# Substitutions in a nanobody against ribosomal protein eL31

The target is large ribosomal subunit protein eL31 from the TACK group.

Target sequence: MSEEKEKSKSEEEKAVKAEAKKEIVEERIYTVPLSRAWIMPVTKRAPRAIRILKAFIKRHMKADEGSIVISNEVNEEIWSRGIEKPPRKIRVKAAKDKDGIVTVYLAEGD

Starting nanobody, numbered sequentially: QLQLVESGGGLVQPGGSLRLSCEASGSNFRLYAMAWYRQAPGKQRELVAWISDQSFAGYADSVKGRFTISRDNAKNTVYLQMNSLRPEDTAIYYCAAEDLYSEYGIEHWGKGTPVTVSS

Modelled complex:
């Protein structure tokens, strides 16, 4: 049951991504500073880095609340060294579609 | 404004399992990152697990492979499945929420649920 649902959802998500890729209306590459996350207590640094990234994209791409999608590759990069050691900066590609949804990828994995 | 109520704590033997639940009341649960923290007597509160608004999960090194955080936005609930429990996991466990789109990083906290791991 869960395997078939996950497979069907995965196939559906792949089709949506291919179609959304054709509808990109704005695409920017940014080097986002995350060093301010390091002023937090060590147990809050990686979560804060995610908030800093979302705030940056919201401001620079004029995205609405709830409309920013952080890709798994970006999440993995921020958490790769554990909760206490997010990267001090991250280079991303932000792609905005017709519906105003901004998806954030690693720039080098483009 | 967001209120958090934890449940599921209790007494368990080493090697056992518990599932904690945290139900949120209020609006916009789907925009929040959720977290479980714990505080043992005489120690500072520490993060155990964190889950983004998009269900990406992060863990403290001490619980990786044993604990699983998950969320159900339809029920405004976050869970912590704790397996292979050890005496050092004994603590009061707190649910926390952070609005990822707020400029001020507003945090909300539950009252906590005690977990005791003892033989």
């Amino acid at each position: 049951m869960s395997e078939e649902k996950e497979k069907s959802k995965s196939e559906e998500e792949k089709a949506v991504k291919a179609e959304a890729k054709k509808e990109i209306v704005e695409e920017r590459i940014y080097t986002v500073p995350l060093s301010r996350a390091w002023i937090m207590p060590v147990t809050k640094r990686a979560p804060r880095a995610i908030r800093i990234l979302k705030a940056f994209i919201k401001r620079h791409m004029k995205a609405d609340e709830g409309s920013i999608v952080i890709s798994n590759e970006v999440n993995e990069e921020i958490w790769s060294r554990g909760i206490e050691k997010p990267p001090r900066k991250i280079r991303v590609k932000a792609a905005k579609d017709k519906d105003g949804i901004v998806t954030v990828y690693l720039a080098e994995g483009d | 404004q967001l209120q958090l109520v934890e449940s599921g704590g209790g007494l368990v033997q080493p090697g056992g399992s518990l599932r904690l639940s945290c139900e949120a009341s209020g609006s916009n649960f789907r925009l929040y990152a959720m977290a479980w923290y714990r505080q043992a007597p005489g120690k500072q509160r520490e993060l155990v697990a964190w889950i983004s608004d998009q269900s990406f999960a992060g863990y403290a090194d001490s619980v990786k492979g044993r604990f699983t955080i998950s969320r159900d936005n339809a029920k405004n609930t976050v869970y912590l499945q704790m397996n292979s429990l050890r005496p050092e996991d004994t603590a009061i466990y707190y649910c926390a929420a952070e609005d990822l789109y707020s400029e001020y990083g507003i945090e909300h906290w539950g009252k906590g649920t005690p977990v005791t791991v003892s033989s």

All structures and binding outcomes here are computed predictions, not measurements.

## Step 1: L100F

With L100F in CDR3, predicted binding is weaker than at the start. Leu100 rests against target Arg51 and Lys54; phenylalanine keeps the Lys54 contact but meets Arg51 through a backbone hydrogen bond. Neighboring binder Tyr101 loses its hold on target Lys54 and Ile68, suggesting that the larger ring disturbs the loop.

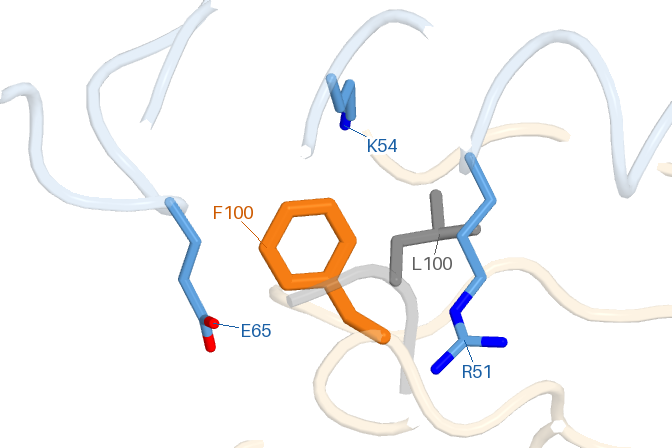
L100F is shown with the old side chain gray, the new one orange, and target Arg51, Lys54 and Glu65 blue. Dashes in these pictures mark polar contacts in a single prediction; only those that persist from model to model count as bonds in the text.

## Step 2: F56T

F56T in CDR2 is favored by the calculation and becomes the running best. Phenylalanine lies against target Asn75, Glu76 and Trp79, whereas threonine hydrogen-bonds to the first two and still touches Trp79. The nanobody also shifts, moving its Trp50 toward target Gly82 and Ile83, so the gain may not be purely local.

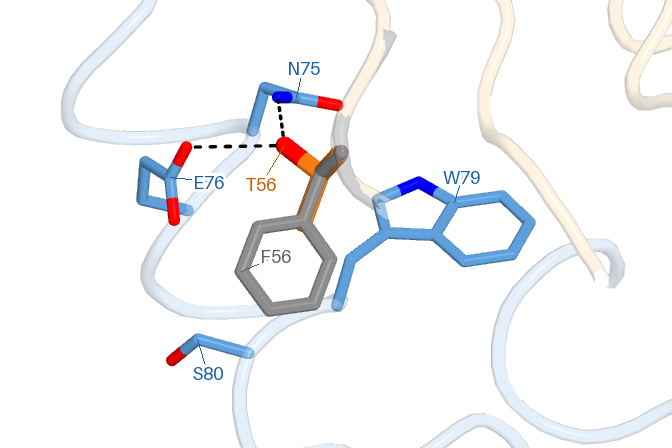
F56T is shown near target Asn75, Glu76 and Trp79, with the old binder overlaid on the new pose.

## Step 3: W50S+S52W+L100M+G105I

W50S+S52W+L100M+G105I, spanning CDR2 and CDR3, is computed to be highly unfavorable. In the running best, binder Trp50, Ser52 and Leu100 all touch target Trp79. Disrupting that cluster could explain the loss, but the variant cannot be placed reliably, and no single substitution can be blamed.

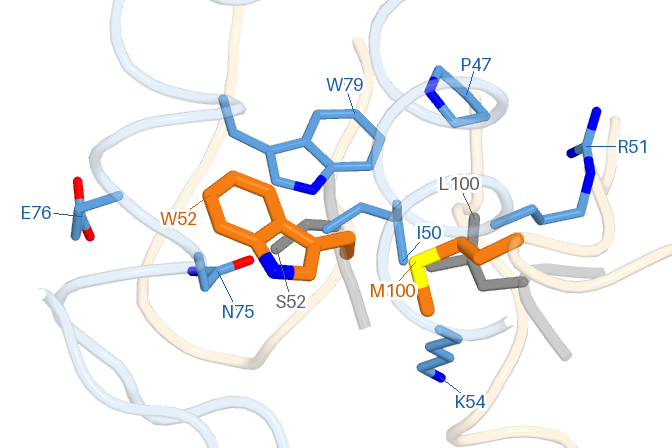
S52W and L100M are overlaid on the earlier pose, near target Pro47, Lys54, Asn75 and Trp79.

## Step 4: T56F+G58A+Y104D+G105P

The predicted effect of T56F+G58A+Y104D+G105P is positive, and all four are carried forward. In CDR2, Phe56 returns to its original contacts, and Ala58 adds a methyl group against target Trp79. In CDR3, Pro105 settles against target Arg51, which glycine only grazed, while position 104 stays peripheral. The pose shifts again, returning binder Trp50 to target Pro47 and Ile50. Added packing and a stiffer backbone may help, but the credit belongs to the set.

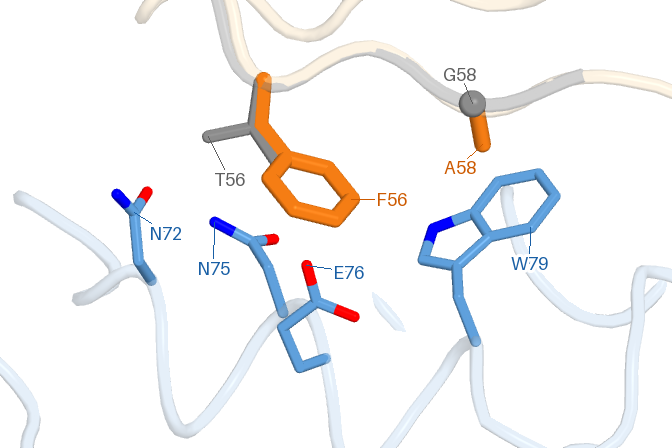
T56F and G58A are shown near target Asn75, Glu76 and Trp79, with the old binder overlaid on the new pose.

## Step 5: W50M

W50M in CDR2 is strongly disfavored by the calculation. Tryptophan spans a hydrophobic patch formed by target Pro47, Ile50 and Trp79. With methionine no dependable pose emerges, probably because a slim, flexible chain cannot replace the broad indole ring.

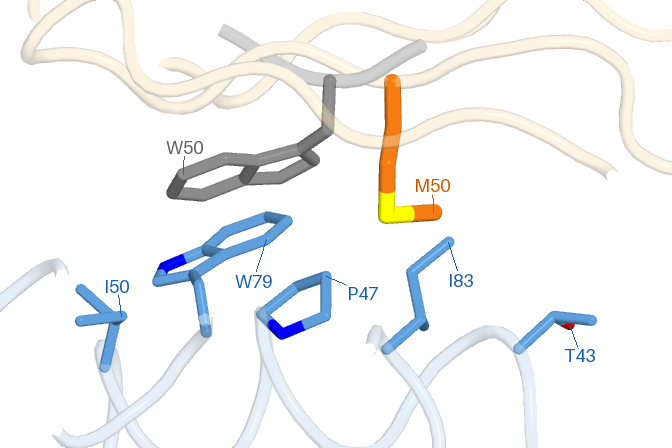
W50M is shown with target Pro47, Ile50 and Trp79.

## Step 6: E98D

E98D in CDR3 leaves predicted binding about the same, so Glu98 stays. The shorter aspartate gives up packing against target Arg51 but preserves the salt bridge, and binder Asp99 gains a backbone hydrogen bond to that arginine. These changes may offset each other.

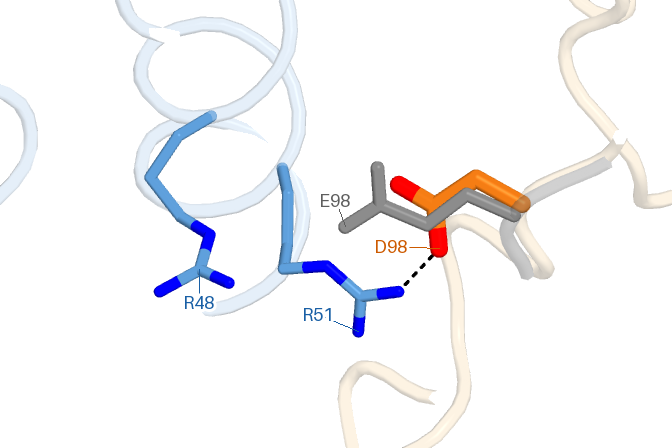
E98D is shown beside target Arg48 and Arg51.

## Step 7: Y101N

Y101N in CDR3 is computed to be roughly neutral and is not kept. Tyrosine covers target Lys54, Glu65, Gly66 and Ile68; asparagine retains only a hydrogen bond to Lys54 and contact with Gly66. The contacts do not readily explain why this costs so little.

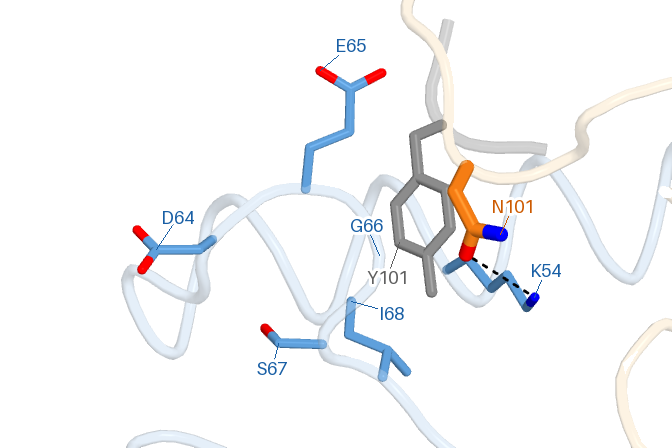
Y101N is shown with target Lys54, Glu65, Gly66 and Ile68.

## Step 8: E107R

The CDR3 variant E107R is expected to be a weaker binder. Glu107 forms a salt bridge with target Lys44. Arginine still touches that lysine but brings two positive charges together, likely turning attraction into repulsion.

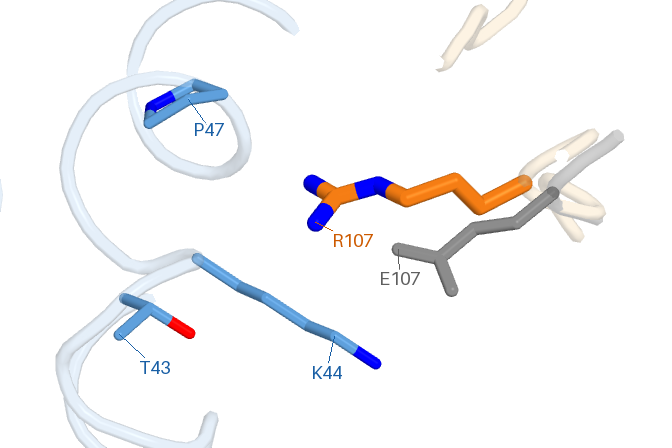
E107R is shown near target Thr43, Lys44 and Pro47.

## Step 9: Q54N

Predicted binding is stronger with Q54N in CDR2, which joins the running best. Glutamine hydrogen-bonds to the backbone of target Ile68. Asparagine instead bonds to target Lys54 and the Ile70 backbone, and lies against Val69. The same amide, on a chain one carbon shorter, seems to fit better beside this strand.

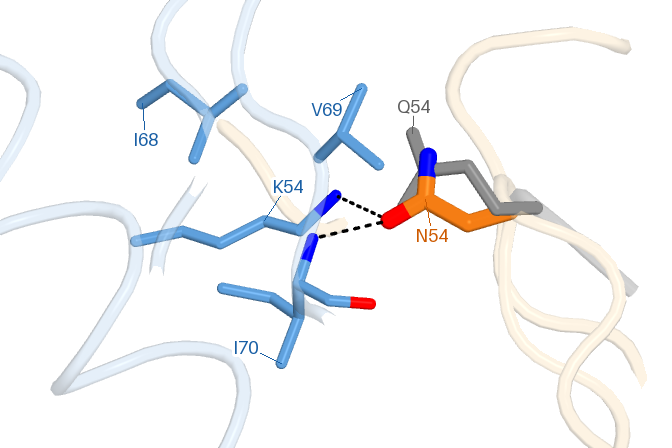
Q54N is shown with target Lys54, Ile68, Val69 and Ile70.

## Step 10: F56R

F56R in CDR2 has a negative predicted effect. Phenylalanine covers target Asn72, Asn75, Glu76 and Trp79 along a helix. Arginine forms no salt bridge with Glu76, reaching instead toward target Ile70 and Ser71. Leaving Glu76 and Trp79 probably contributes, as may the loss of contact between binder Tyr101 and target Ile68.

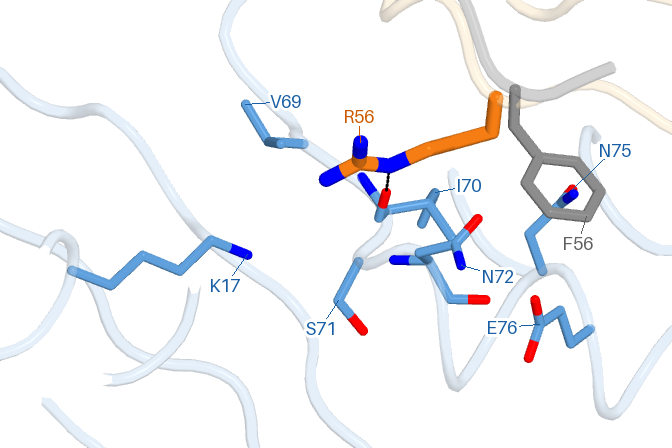
F56R is shown near target Ile70, Ser71, Asn72, Asn75 and Glu76.

## Step 11: P105L

The calculation is essentially indifferent to P105L in CDR3, and proline stays. Pro105 sits against target Arg51, whereas leucine only brushes Arg48 and Arg51. A new backbone hydrogen bond from binder Asp104 to Arg51 may compensate.

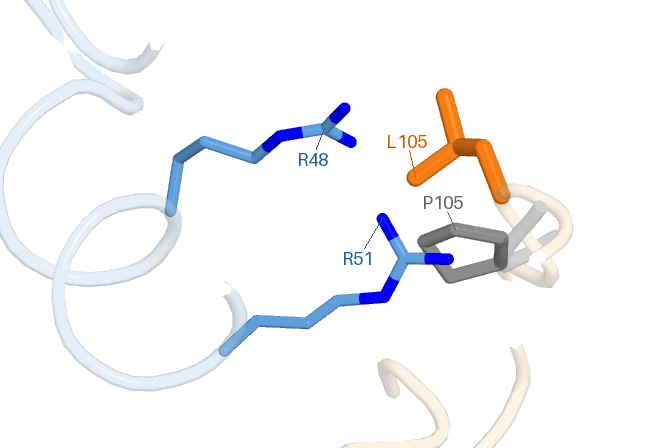
P105L is shown beside target Arg48 and Arg51.

## Step 12: S102Q

With S102Q in CDR3, predicted binding hardly changes, and serine is retained. Both residues hydrogen-bond to target Arg51 through their backbone, which probably makes the side chain less important.

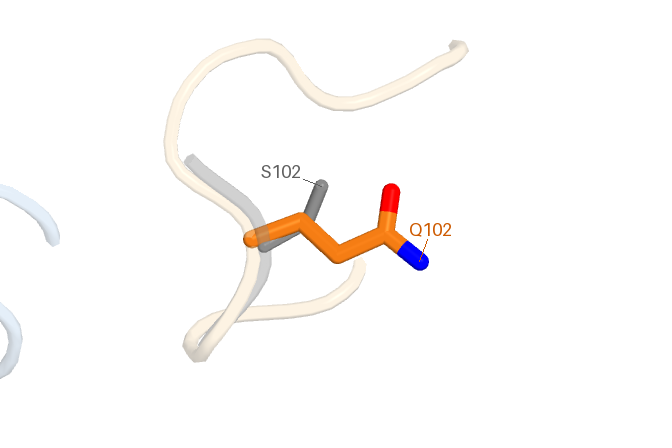
S102Q is shown with no target residue close enough to draw.

## Step 13: E98Q

E98Q in CDR3 has little predicted effect and is set aside. By now Glu98 only skims target Arg48 and Arg51, and glutamine just reaches target Pro47. The negative charge appears dispensable in this background.

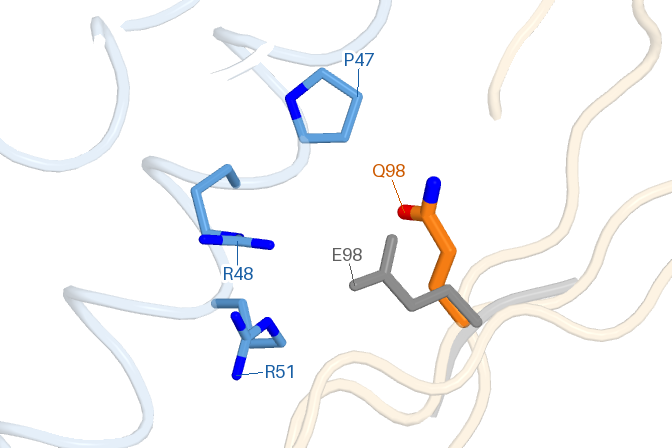
E98Q is shown with target Pro47, Arg48 and Arg51.

## Step 14: D53T+F56K+L100H+E103D

Predicted binding is far weaker with D53T+F56K+L100H+E103D, in CDR2 and CDR3. The set removes the charge paired with target Lys54 and the ring against Trp79, and alters two residues that meet Arg51. No trustworthy complex results, and the individual effects cannot be separated.

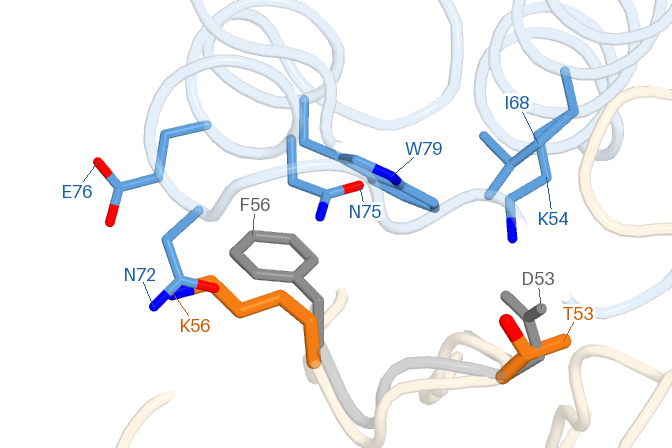
F56K and D53T are overlaid on the earlier pose, near target Lys54, Glu76 and Trp79.

## Step 15: Y101H

Y101H in CDR3 is computed to be very unfavorable. Histidine keeps most of tyrosine's partners but loses target Ile68. Hydrogen bonds from binder Asn54 to target Lys54 and from binder Ser102 to target Arg51 also disappear. Since Y101N gives up Ile68 without penalty, these indirect losses may matter more, though the size of the drop is hard to explain.

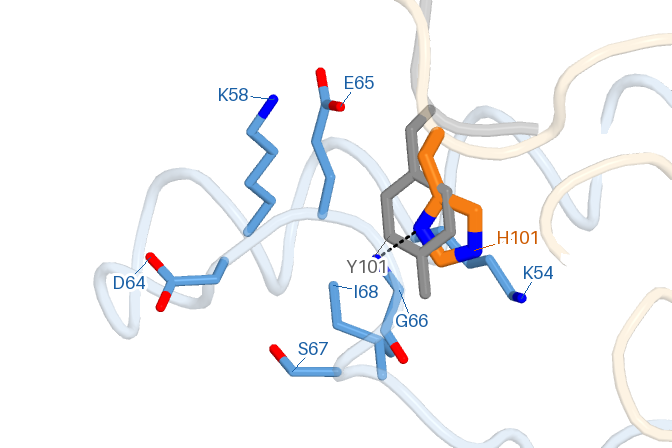
Y101H is shown with target Lys54, Glu65, Gly66 and Ile68.

## Step 16: D53W

The CDR2 variant D53W is expected to be a much weaker binder. Asp53 forms a salt bridge with target Lys54, and with tryptophan the nanobody has no reliable placement. Lost charge, added bulk or both could be responsible.

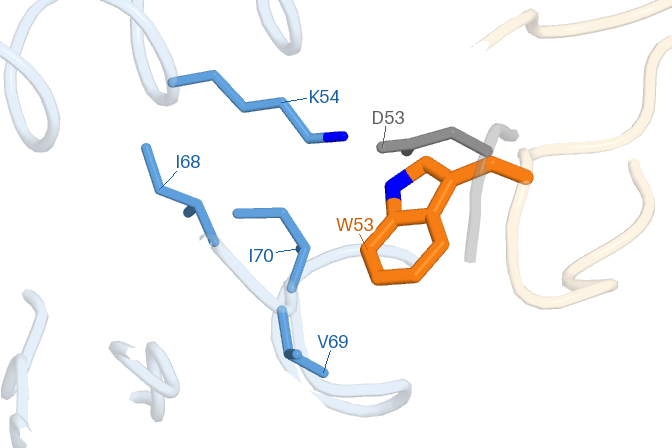
D53W is shown near target Lys54, Ile68, Val69 and Ile70.

## Step 17: W50M+N54W+A58Y+E103W

The calculation heavily disfavors W50M+N54W+A58Y+E103W, in CDR2 and CDR3. Large aromatics replace residues that meet target Val69, Trp79 and Arg51, and the binding mode becomes uncertain. Crowding is plausible, but W50M alone is very costly in step 5, so little can be concluded about the other three.

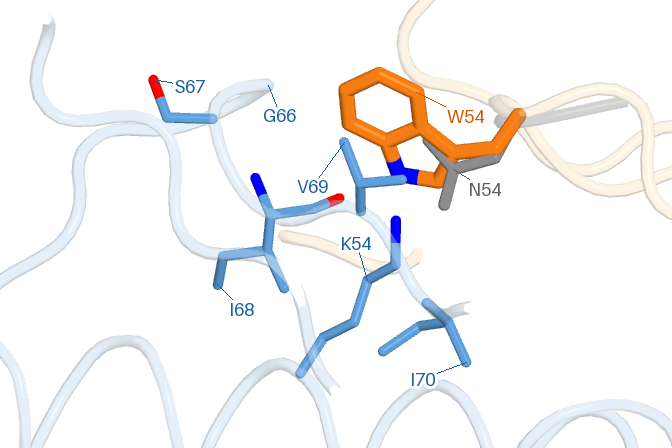
N54W is overlaid on the earlier pose, near target Lys54, Val69 and Ile70.

## Step 18: F56Y

F56Y in CDR2 is neither favored nor disfavored by the calculation, so phenylalanine remains. Tyrosine keeps a ring against target Asn75, Glu76 and Trp79, gaining a hydrogen bond to Glu76 while losing contact with Asn72. The shared packing seems to matter more than the extra hydroxyl.

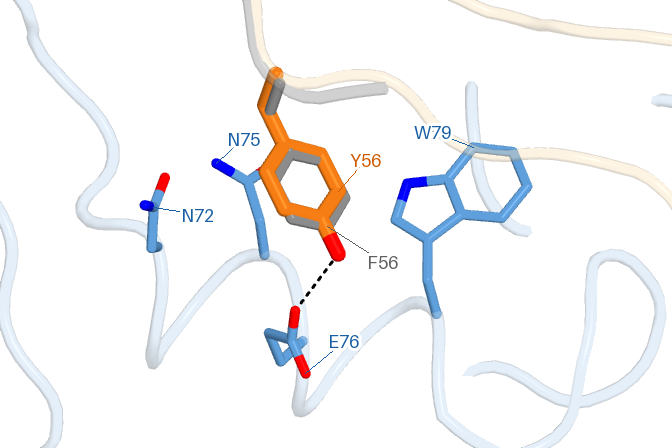
F56Y is shown with target Asn72, Asn75, Glu76 and Trp79.

## Step 19: Y101D

For Y101D in CDR3, the predicted effect is negative. Aspartate gains a salt bridge with target Lys54 but loses tyrosine's hydrogen bonds to the target backbone. As with Y101H, binder Asn54 loses its bond to target Lys54, suggesting that disturbing the surrounding network outweighs the new charge pair.

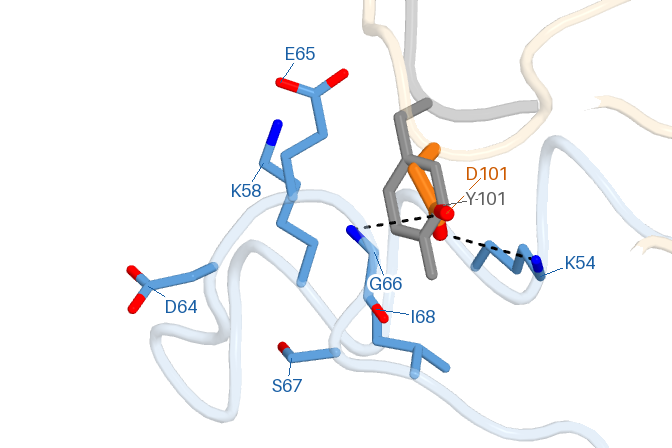
Y101D is shown with target Lys54, Glu65, Gly66 and Ile68.

## The final design: Q54N+G58A+Y104D+G105P

The best design overall comes from step 9, and its predicted binding is far stronger than that of the start, with a confidently modelled interface.

Final sequence: QLQLVESGGGLVQPGGSLRLSCEASGSNFRLYAMAWYRQAPGKQRELVAWISDNSFAAYADSVKGRFTISRDNAKNTVYLQMNSLRPEDTAIYYCAAEDLYSEDPIEHWGKGTPVTVSS

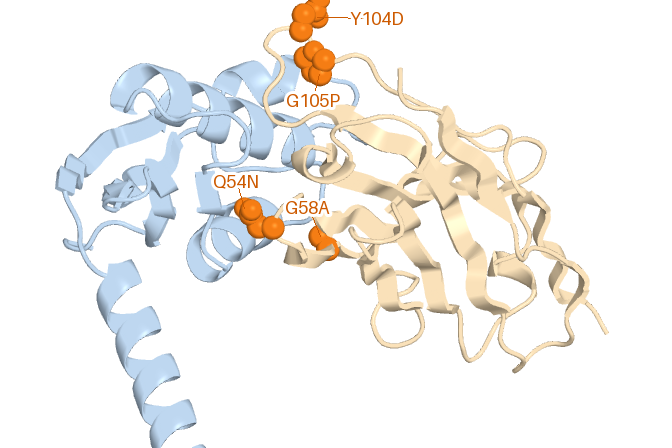
The final complex shows the target in pale blue and the binder in pale orange, with side chains that differ from the start as orange spheres.

## What this target wants from a binder

At the hydrophobic surface around target Trp79, the predictions favor a broad aromatic at binder position 50 and a residue at 56 that stays in touch with Trp79. Phenylalanine and tyrosine both serve at 56, as does threonine in an earlier, shifted pose. Binder Ala58 and Pro105 add compact packing against target Trp79 and Arg51, respectively, though they are favored only as part of a set.

Around target Lys54 and the nearby strand, the predictions favor short polar binder residues, Asp53 and Asn54, supported by Leu100 and Tyr101. Asparagine is tolerated at 101, but is tested only alongside Gln54. Binder Glu107 supplies a negative charge for target Lys44, while positions 98, 102 and 105 accept the single substitutions tried.

The predictions argue against methionine at binder position 50, tryptophan at 53, arginine at 56 or 107, phenylalanine at 100, and histidine or aspartate at 101. They also suggest judging any new hydrogen bond or salt bridge alongside what its neighbors lose.